# Fitting a minibinder to a bacterial phosphocarrier protein

The site on this gammaproteobacterial phosphocarrier protein posed a problem of mixed chemistry. Exposed leucine, isoleucine and methionine side chains lay near an arginine and a glutamate, so a binder had to cover a greasy surface while accommodating charges. All structures and outcomes here were computed, and no affinity was measured.

Target sequence: MNRHSCTLLISNKRGLHARASASLASLAACFPCDIGLGPSPEQLCNAKNILEVMMLAASPGTELHLCAEGEQAAEAVSALQQLVNDRFNEDQDSPTKP

Starting binder, 81 residues: SFAEAFKEALEEAKEDPERRESIEGVEEFFGKNAELFERLEAAKSVTEAMEVFNEFLEKIKDEDLYLAALEFAAEFLRANQ

Folding the sequences together gives this model.
Amino acid sequence: MNRHSCTLLISNKRGLHARASASLASLAACFPCDIGLGPSPEQLCNAKNILEVMMLAASPGTELHLCAEGEQAAEAVSALQQLVNDRFNEDQDSPTKP
Amino acid sequence: SFAEAFKEALEEAKEDPERRESIEGVEEFFGKNAELFERLEAAKSVTEAMEVFNEFLEKIKDEDLYLAALEFAAEFLRANQ
């Protein structure tokens, strides 16, 4: 069964604002599987649809369920989890960042 | 209708001096688009209105305008659920 899921913690300072949501939806769109994101397994939106992601209005500290089903579902979950865990590359004190 | 609500939202945003600069390009792109308003007039649900916005947002090539338009559209949709 090609179904994979995890829990995501939104921890970047601005939450799922336009740029973060665009990054998440764009990455999700790289995978052929169905990808859902939401406050519970019963309330998942299409993670590939940027406006649906933004409608979640997830603030810092919010836990979301991520579920992928189909081809490359494990890779999709891993990639999206990493993006969220990296705080959408927004809040890092990176010396290589301009 | 969603078209009437969106027109009102754009007019309200234009009149707020704190939002004027951020809304200027968004209002120009959305507010003068007759096809957008025709499609919003026909929309019967938040889901249908969202699909209309997704289609027109994909036409924006300037990233800053795209992100601003996206924020405005999402704010509008949340207010009209």
């Amino acid at each position: 069964m090609n179904r994979h899921s995890c829990t995501l913690l939104i921890s970047n300072k601005r939450g799922l604002h336009a740029r973060a949501s665009a990054s998440l939806a764009s990455l999700a769109a790289c995978f052929p599987c169905d990808i859902g994101l939401g406050p519970s397994p019963e309330q998942l939106c299409n993670a590939k649809n940027i406006l649906e992601v933004m409608m979640l209005a997830a603030s810092p500290g919010t836990e979301l369920h991520l579920c992928a089903e189909g081809e490359q579902a494990a890779e999709a979950v891993s990639a999206l989890q990493q993006l969220v865990n990296d705080r959408f590359n927004e809040d890092q004190d990176s010396p290589t960042k301009p | 209708s969603f078209a009437e609500a969106f027109k009102e939202a754009l007019e309200e945003a234009k009149e707020d001096p704190e939002r004027r600069e951020s809304i200027e390009g968004v209002e120009e792109f959305f507010g003068k688009n007759a096809e957008l308003f025709e499609r919003l007039e026909a929309a019967k649900s938040v889901t249908e209105a969202m699909e209309v916005f997704n289609e027109f947002l994909e036409k924006i090539k300037d990233e800053d305008l795209y992100l601003a338009a996206l924020e405005f559209a999402a704010e509008f949709l949340r207010a009209n659920q």

## The hydrophobic patch and its arginine edge

The binder met the target with its fourth and fifth helices. The first step combined N54->L, L67->D and L70->A. Binder N54 had hydrogen-bonded to target N49 and touched L51, L67 had rested on target A18 and R19, and L70 on target A18, I50, L51 and M54. With these edits, the predicted hold on the target tightened, and the variant became the working design. L54 packed against target N49 and L51, D67 formed a salt bridge with R19, and A70 only grazed its neighbours, while binder Y66 reached target I50. Charge pairing and a less crowded centre may both have helped.

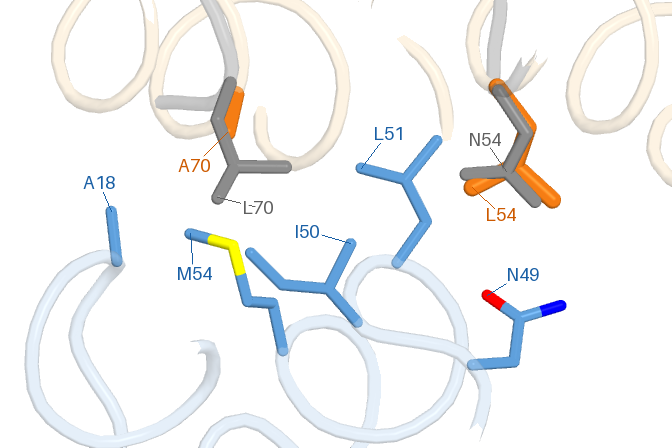
L70->A and N54->L near target A18, N49, I50, L51 and M54, with old side chains gray, new ones orange and target residues blue. Only one of the repeated predictions is pictured each time, with dashes for its possible hydrogen bonds; the text follows the consensus of the predictions, so the two can differ.

Next came F53->I and A74->L, where binder F53 had brushed target L51 and A74 had sat against target M54. Following these edits, the complex showed severely impaired predicted binding, with no reliable placement of the binder. Leucine may have been too large at 74, or losing the phenylalanine may have disturbed the binder's own packing.

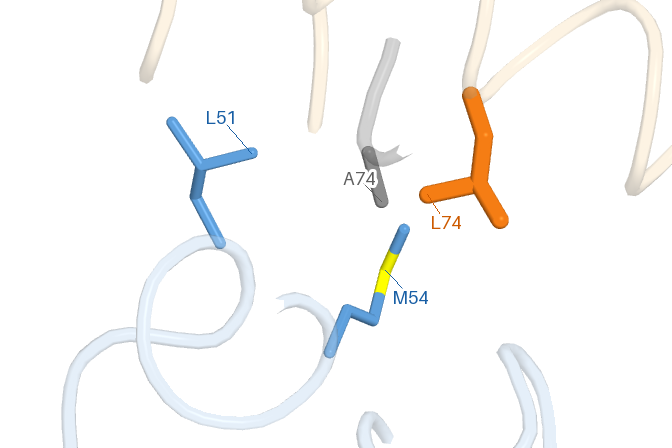
A74->L beside target L51 and M54.

D67->N and E71->R replaced two binder acids. D67 had paired with target R19, while E71 had hydrogen-bonded to the backbone of target A18 and packed on A18 and M54. Grafting these onto the working design greatly loosened its modelled grip, leaving the pose uncertain. Arginine could not accept a hydrogen bond as glutamate could, and probably brought unwelcome positive charge near target R19.

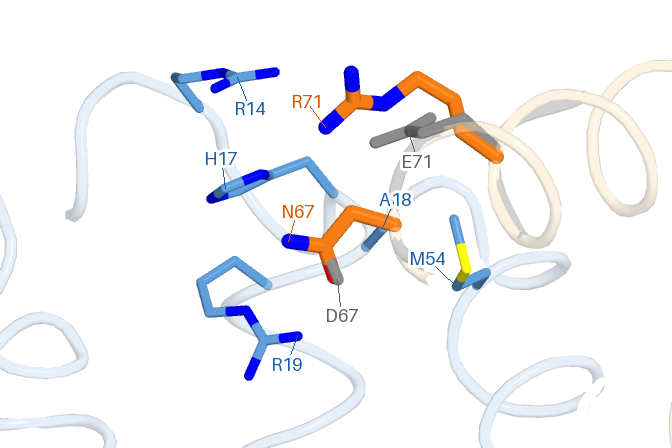
D67->N and E71->R, overlaid on the earlier pose, near target H17, A18, R19 and M54.

E63->I and D67->F changed both binder residues that formed salt bridges with target R19. Predicted binding by this variant surpassed that of the working design, and both edits were kept. F67 lay against target A18 and R19, whereas I63 made no lasting contact. Apparently the salt bridges were dispensable here, perhaps because a ring could cover the alanine and the arginine's aliphatic stem.

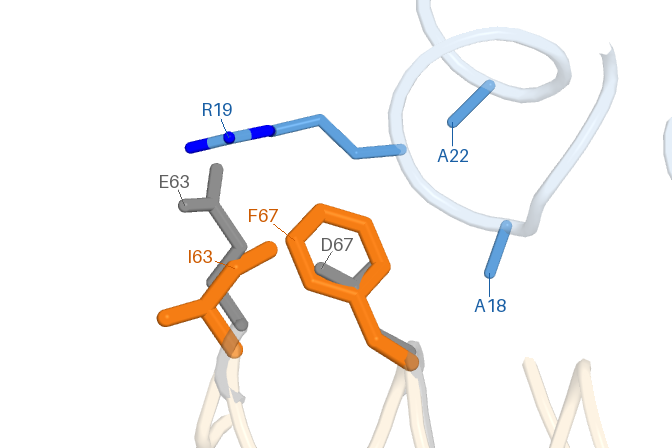
D67->F and E63->I near target A18, R19 and A22.

## Around the target's leucine and methionines

E71->D shortened the binder side chain that reached the target A18 backbone, and A74->V enlarged the one against target M54. Computed engagement of the target waned, so neither was kept. V74 touched target L51, M54 and M55, but D71 lost the hydrogen bond, and binder M50 and A73 slipped off target M55 and L51, respectively. Aspartate was probably too short, and valine may have shifted the helix.

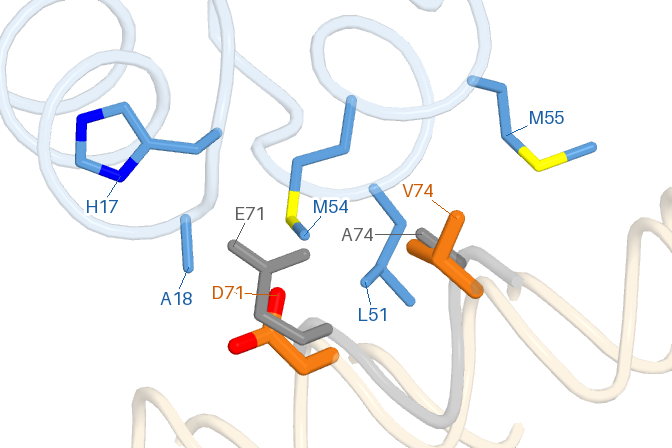
A74->V and E71->D among target A18, L51, M54 and M55.

Y66->R, A70->D and L77->S followed. Binder Y66 had covered target I50, A70 had skimmed the hydrophobic patch, and L77 had touched target M55. With these edits, the predicted hold loosened drastically, and no dependable pose emerged. Polar groups facing this greasy surface would presumably have shed water with nothing to pair with.

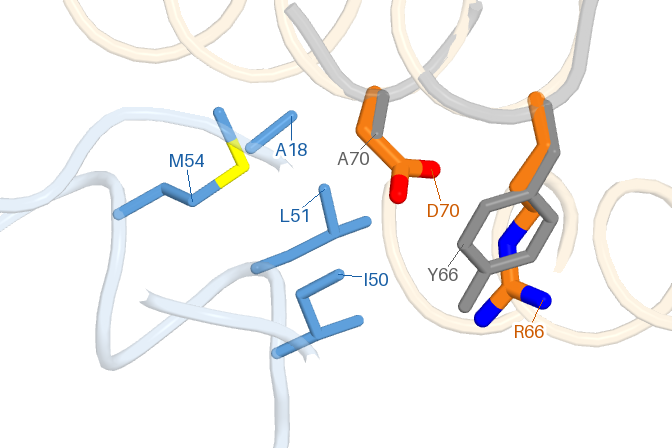
A70->D and Y66->R, overlaid on the earlier pose, near target A18, I50, L51 and M54.

The next step joined L54->M, F67->K and A70->M. Binder L54 had packed on target N49 and L51, F67 on A18 and R19, and A70 had sat lightly between them. Following these edits, modelled binding was badly impaired and the binder's position unresolved. Repulsion between the lysine and target R19 was one plausible cause, crowding at 70 another.

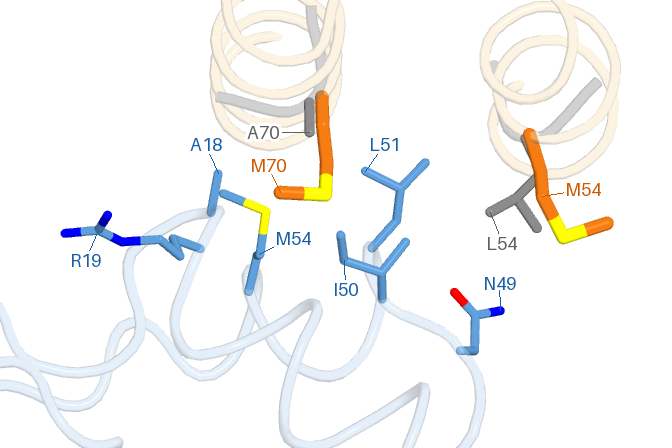
A70->M and L54->M, overlaid on the earlier pose, near target A18, N49, I50, L51 and M54.

M50->Q, F67->Y and R78->M sampled the rim. Binder M50 had touched target L51, E52 and M55, F67 had covered A18 and R19, and R78 had lain along M55 and A57. Adding these left the predicted grip about the same, and the working design stood. Q50 kept target L51 and hydrogen-bonded to E52, Y67 retained the ring's contacts, and M78 kept M55. These positions seemed to tolerate side chains of similar reach.

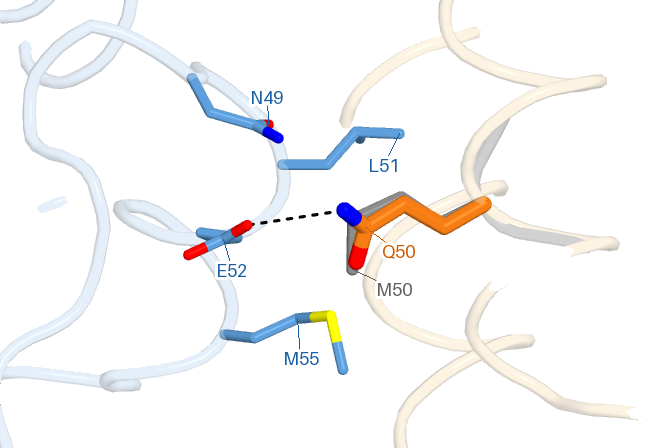
M50->Q beside target N49, L51, E52 and M55.

A70->H, A73->E and R78->L changed the binder's lightly touching central alanine, an alanine against target L51, and the arginine along target M55 and A57. Predicted binding trailed far behind that of the working design, without a trustworthy pose. A bulky polar ring and a carboxylate were probably poor partners for the hydrophobic patch.

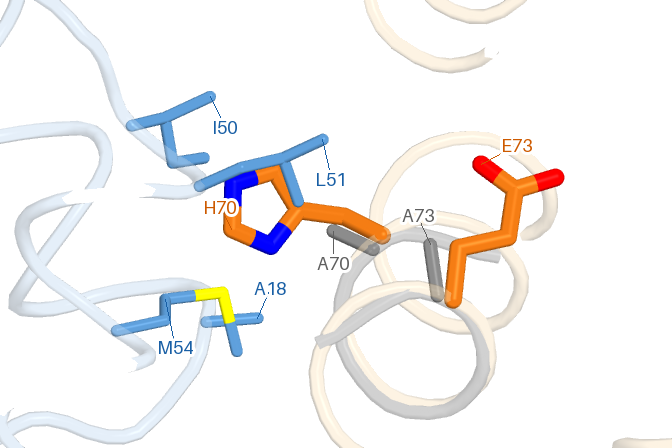
A70->H and A73->E, overlaid on the earlier pose, near target A18, I50, L51 and M54.

## The binder's fifth helix along the target's alanine

E71->M and A73->L replaced the binder's hydrogen-bonding partner for target A18 and its alanine against target L51. Computed engagement waned sharply. M71 still touched target M54 but lost A18, and L73 scarcely met L51. Methionine offered length without a carboxylate, making the missing hydrogen bond a likely cost.

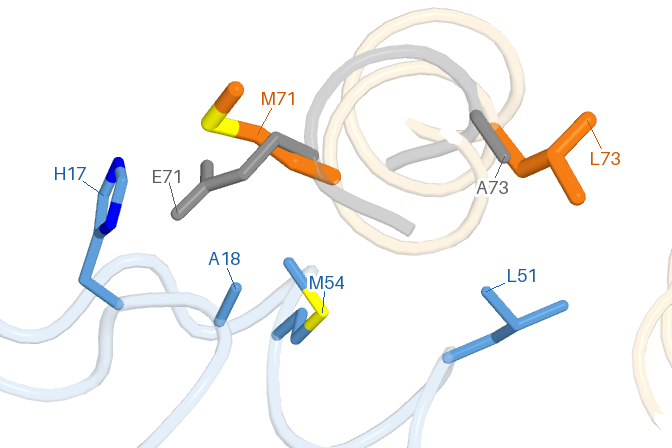
E71->M and A73->L near target H17, A18, L51 and M54.

Then came Y66->F, F67->D and A73->L, at binder residues touching target I50, the A18 and R19 pair, and L51, respectively. With these edits, the predicted hold tightened, giving a new working design. F66 stayed on target I50, D67 regained the R19 salt bridge, and binder I63 and A70 now packed on target R19 and M54, respectively. L73 again made little contact, but its tolerance here pointed to E71->M as the previous step's problem. The gain could not be assigned to any single edit.

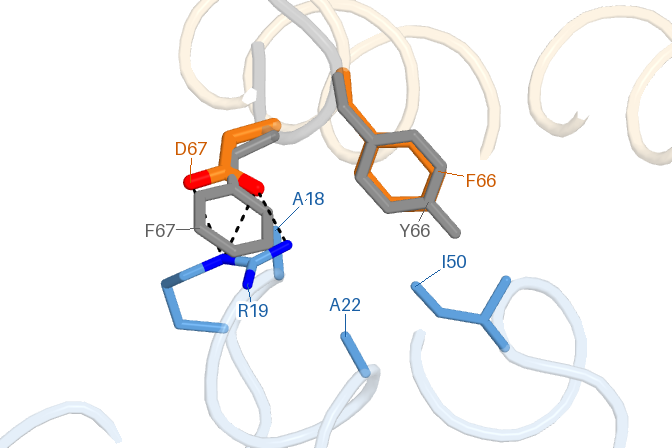
F67->D and Y66->F near target A18, R19, A22 and I50.

M50->R and A70->K put positive charges where binder M50 had touched target L51, E52 and M55, and A70 had met target M54. Following these edits, expected binding was greatly impaired, and no convincing pose remained. Any attraction to target E52 was probably outweighed by burying a lysine in the centre.

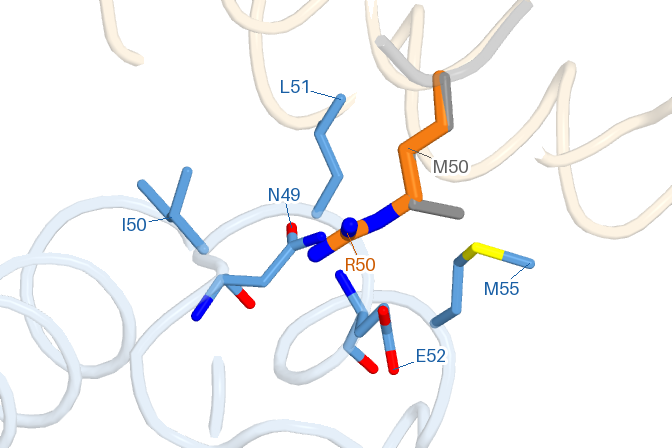
M50->R, overlaid on the earlier pose, near target N49, L51, E52 and M55.

E71->K, A74->S and Q81->L altered the binder's link to the target A18 backbone, its alanine on target M54, and a terminal residue that only brushed target M55. Introducing them greatly weakened the modelled grip and left the placement doubtful. Lysine could not have taken over glutamate's hydrogen bond, and serine may have been too polar against methionine.

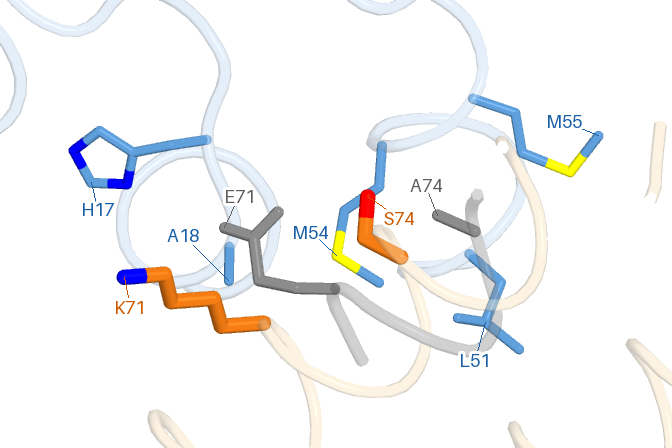
A74->S and E71->K near target H17, A18, L51, M54 and M55.

## The binder leucines flanking the patch

L57->A, D67->S and R78->N shortened binder residues that had contacted target L51, the A18 and R19 pair, and M55 and A57, respectively. Predicted binding fell far short of the working design's, with no settled pose. The binder probably lost reach at several points at once.

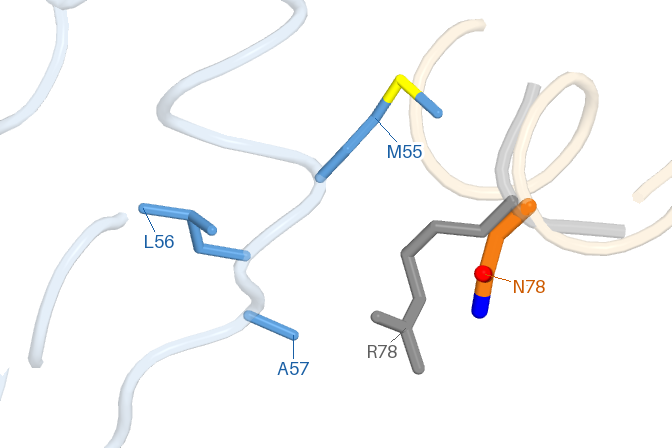
R78->N, overlaid on the earlier pose, beside target M55, L56 and A57.

L57->M, A70->V and E71->L changed the binder's contacts with target L51, M54 and the A18 backbone. Computed engagement dropped steeply, and the binder could not be placed with confidence. Hydrophobicity alone seemed insufficient, since leucine could not supply the hydrogen bond and branched valine may have fitted poorly.

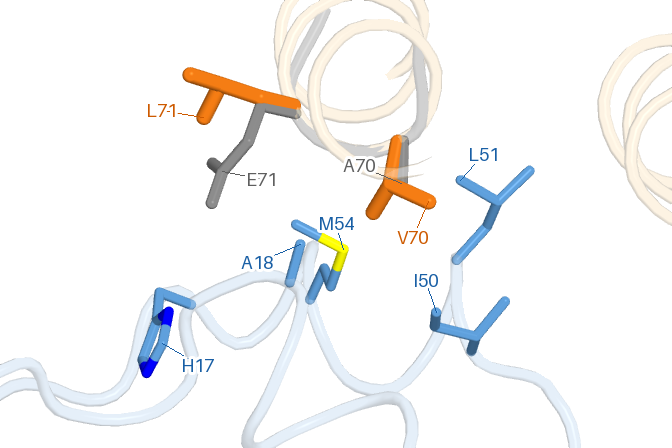
A70->V and E71->L, overlaid on the earlier pose, near target A18, I50, L51 and M54.

L57->V and L77->F reshaped two binder leucines, both on target L51 and the latter also on M55. With this pair, the predicted hold loosened greatly, and no clear pose was found. Both replacements were hydrophobic, which suggested that shape mattered here.

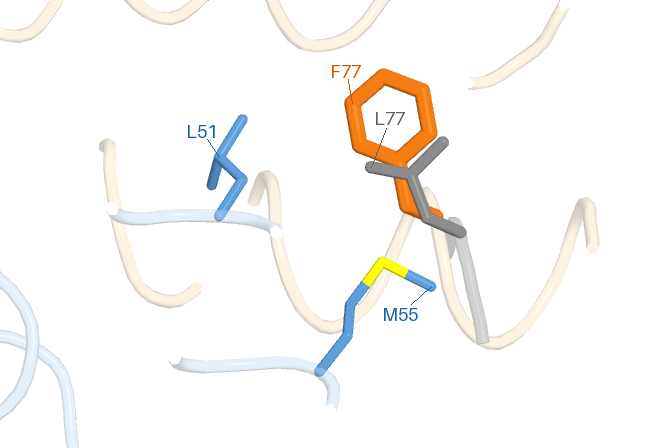
L77->F beside target L51 and M55.

L57->F, A70->G and E71->L again addressed the binder residues on target L51, M54 and the A18 backbone. Following these edits, predicted binding was heavily impaired. F57 reached target I50 as well as L51, and binder F66 picked up A18 and A22, but G70 and L71 hardly touched the target. The extra aromatic packing apparently could not offset the lost hydrogen bond and a helix-weakening glycine.

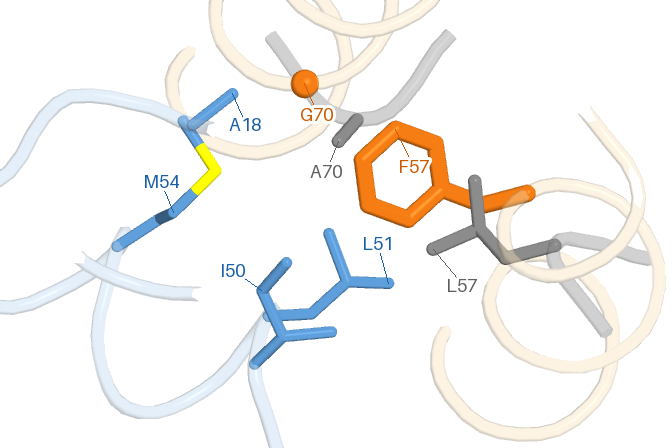
L57->F and A70->G near target A18, I50, L51 and M54.

## What the site asked of a binder

The best design came from step eleven and carried N54->L, E63->I, Y66->F, L67->D, L70->A and A73->L. It was predicted to bind far better than the start, with a confidently modelled interface.

Final sequence: SFAEAFKEALEEAKEDPERRESIEGVEEFFGKNAELFERLEAAKSVTEAMEVFLEFLEKIKDIDLFDAAAEFLAEFLRANQ

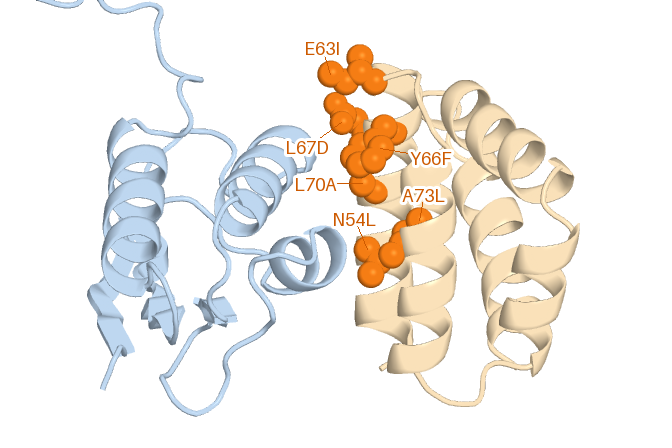
The whole final complex, with the target pale blue, the binder pale orange and side chains that differ from the start as orange spheres.

Because edits always came in groups, each positional preference remained an inference. The predictions favored hydrophobic cover for target L51 and M55 from binder M50, L54, L57 and L77, an aromatic at binder 66 against target I50, and alanines at binder 70 and 74 against target M54. They also favored binder E71, long enough to hydrogen-bond to the target A18 backbone, and every variant that replaced it fared worse.

The rim allowed more choice. Beside target R19, binder 67 accepted aspartate or an aromatic ring, with isoleucine at 63, while glutamine at 50 and methionine at 78 were tolerated together. The predictions argued against positive charge near target R19, polar groups over the hydrophobic patch, added bulk at binder 70 and 74, and reshaping the leucines at binder 57 and 77.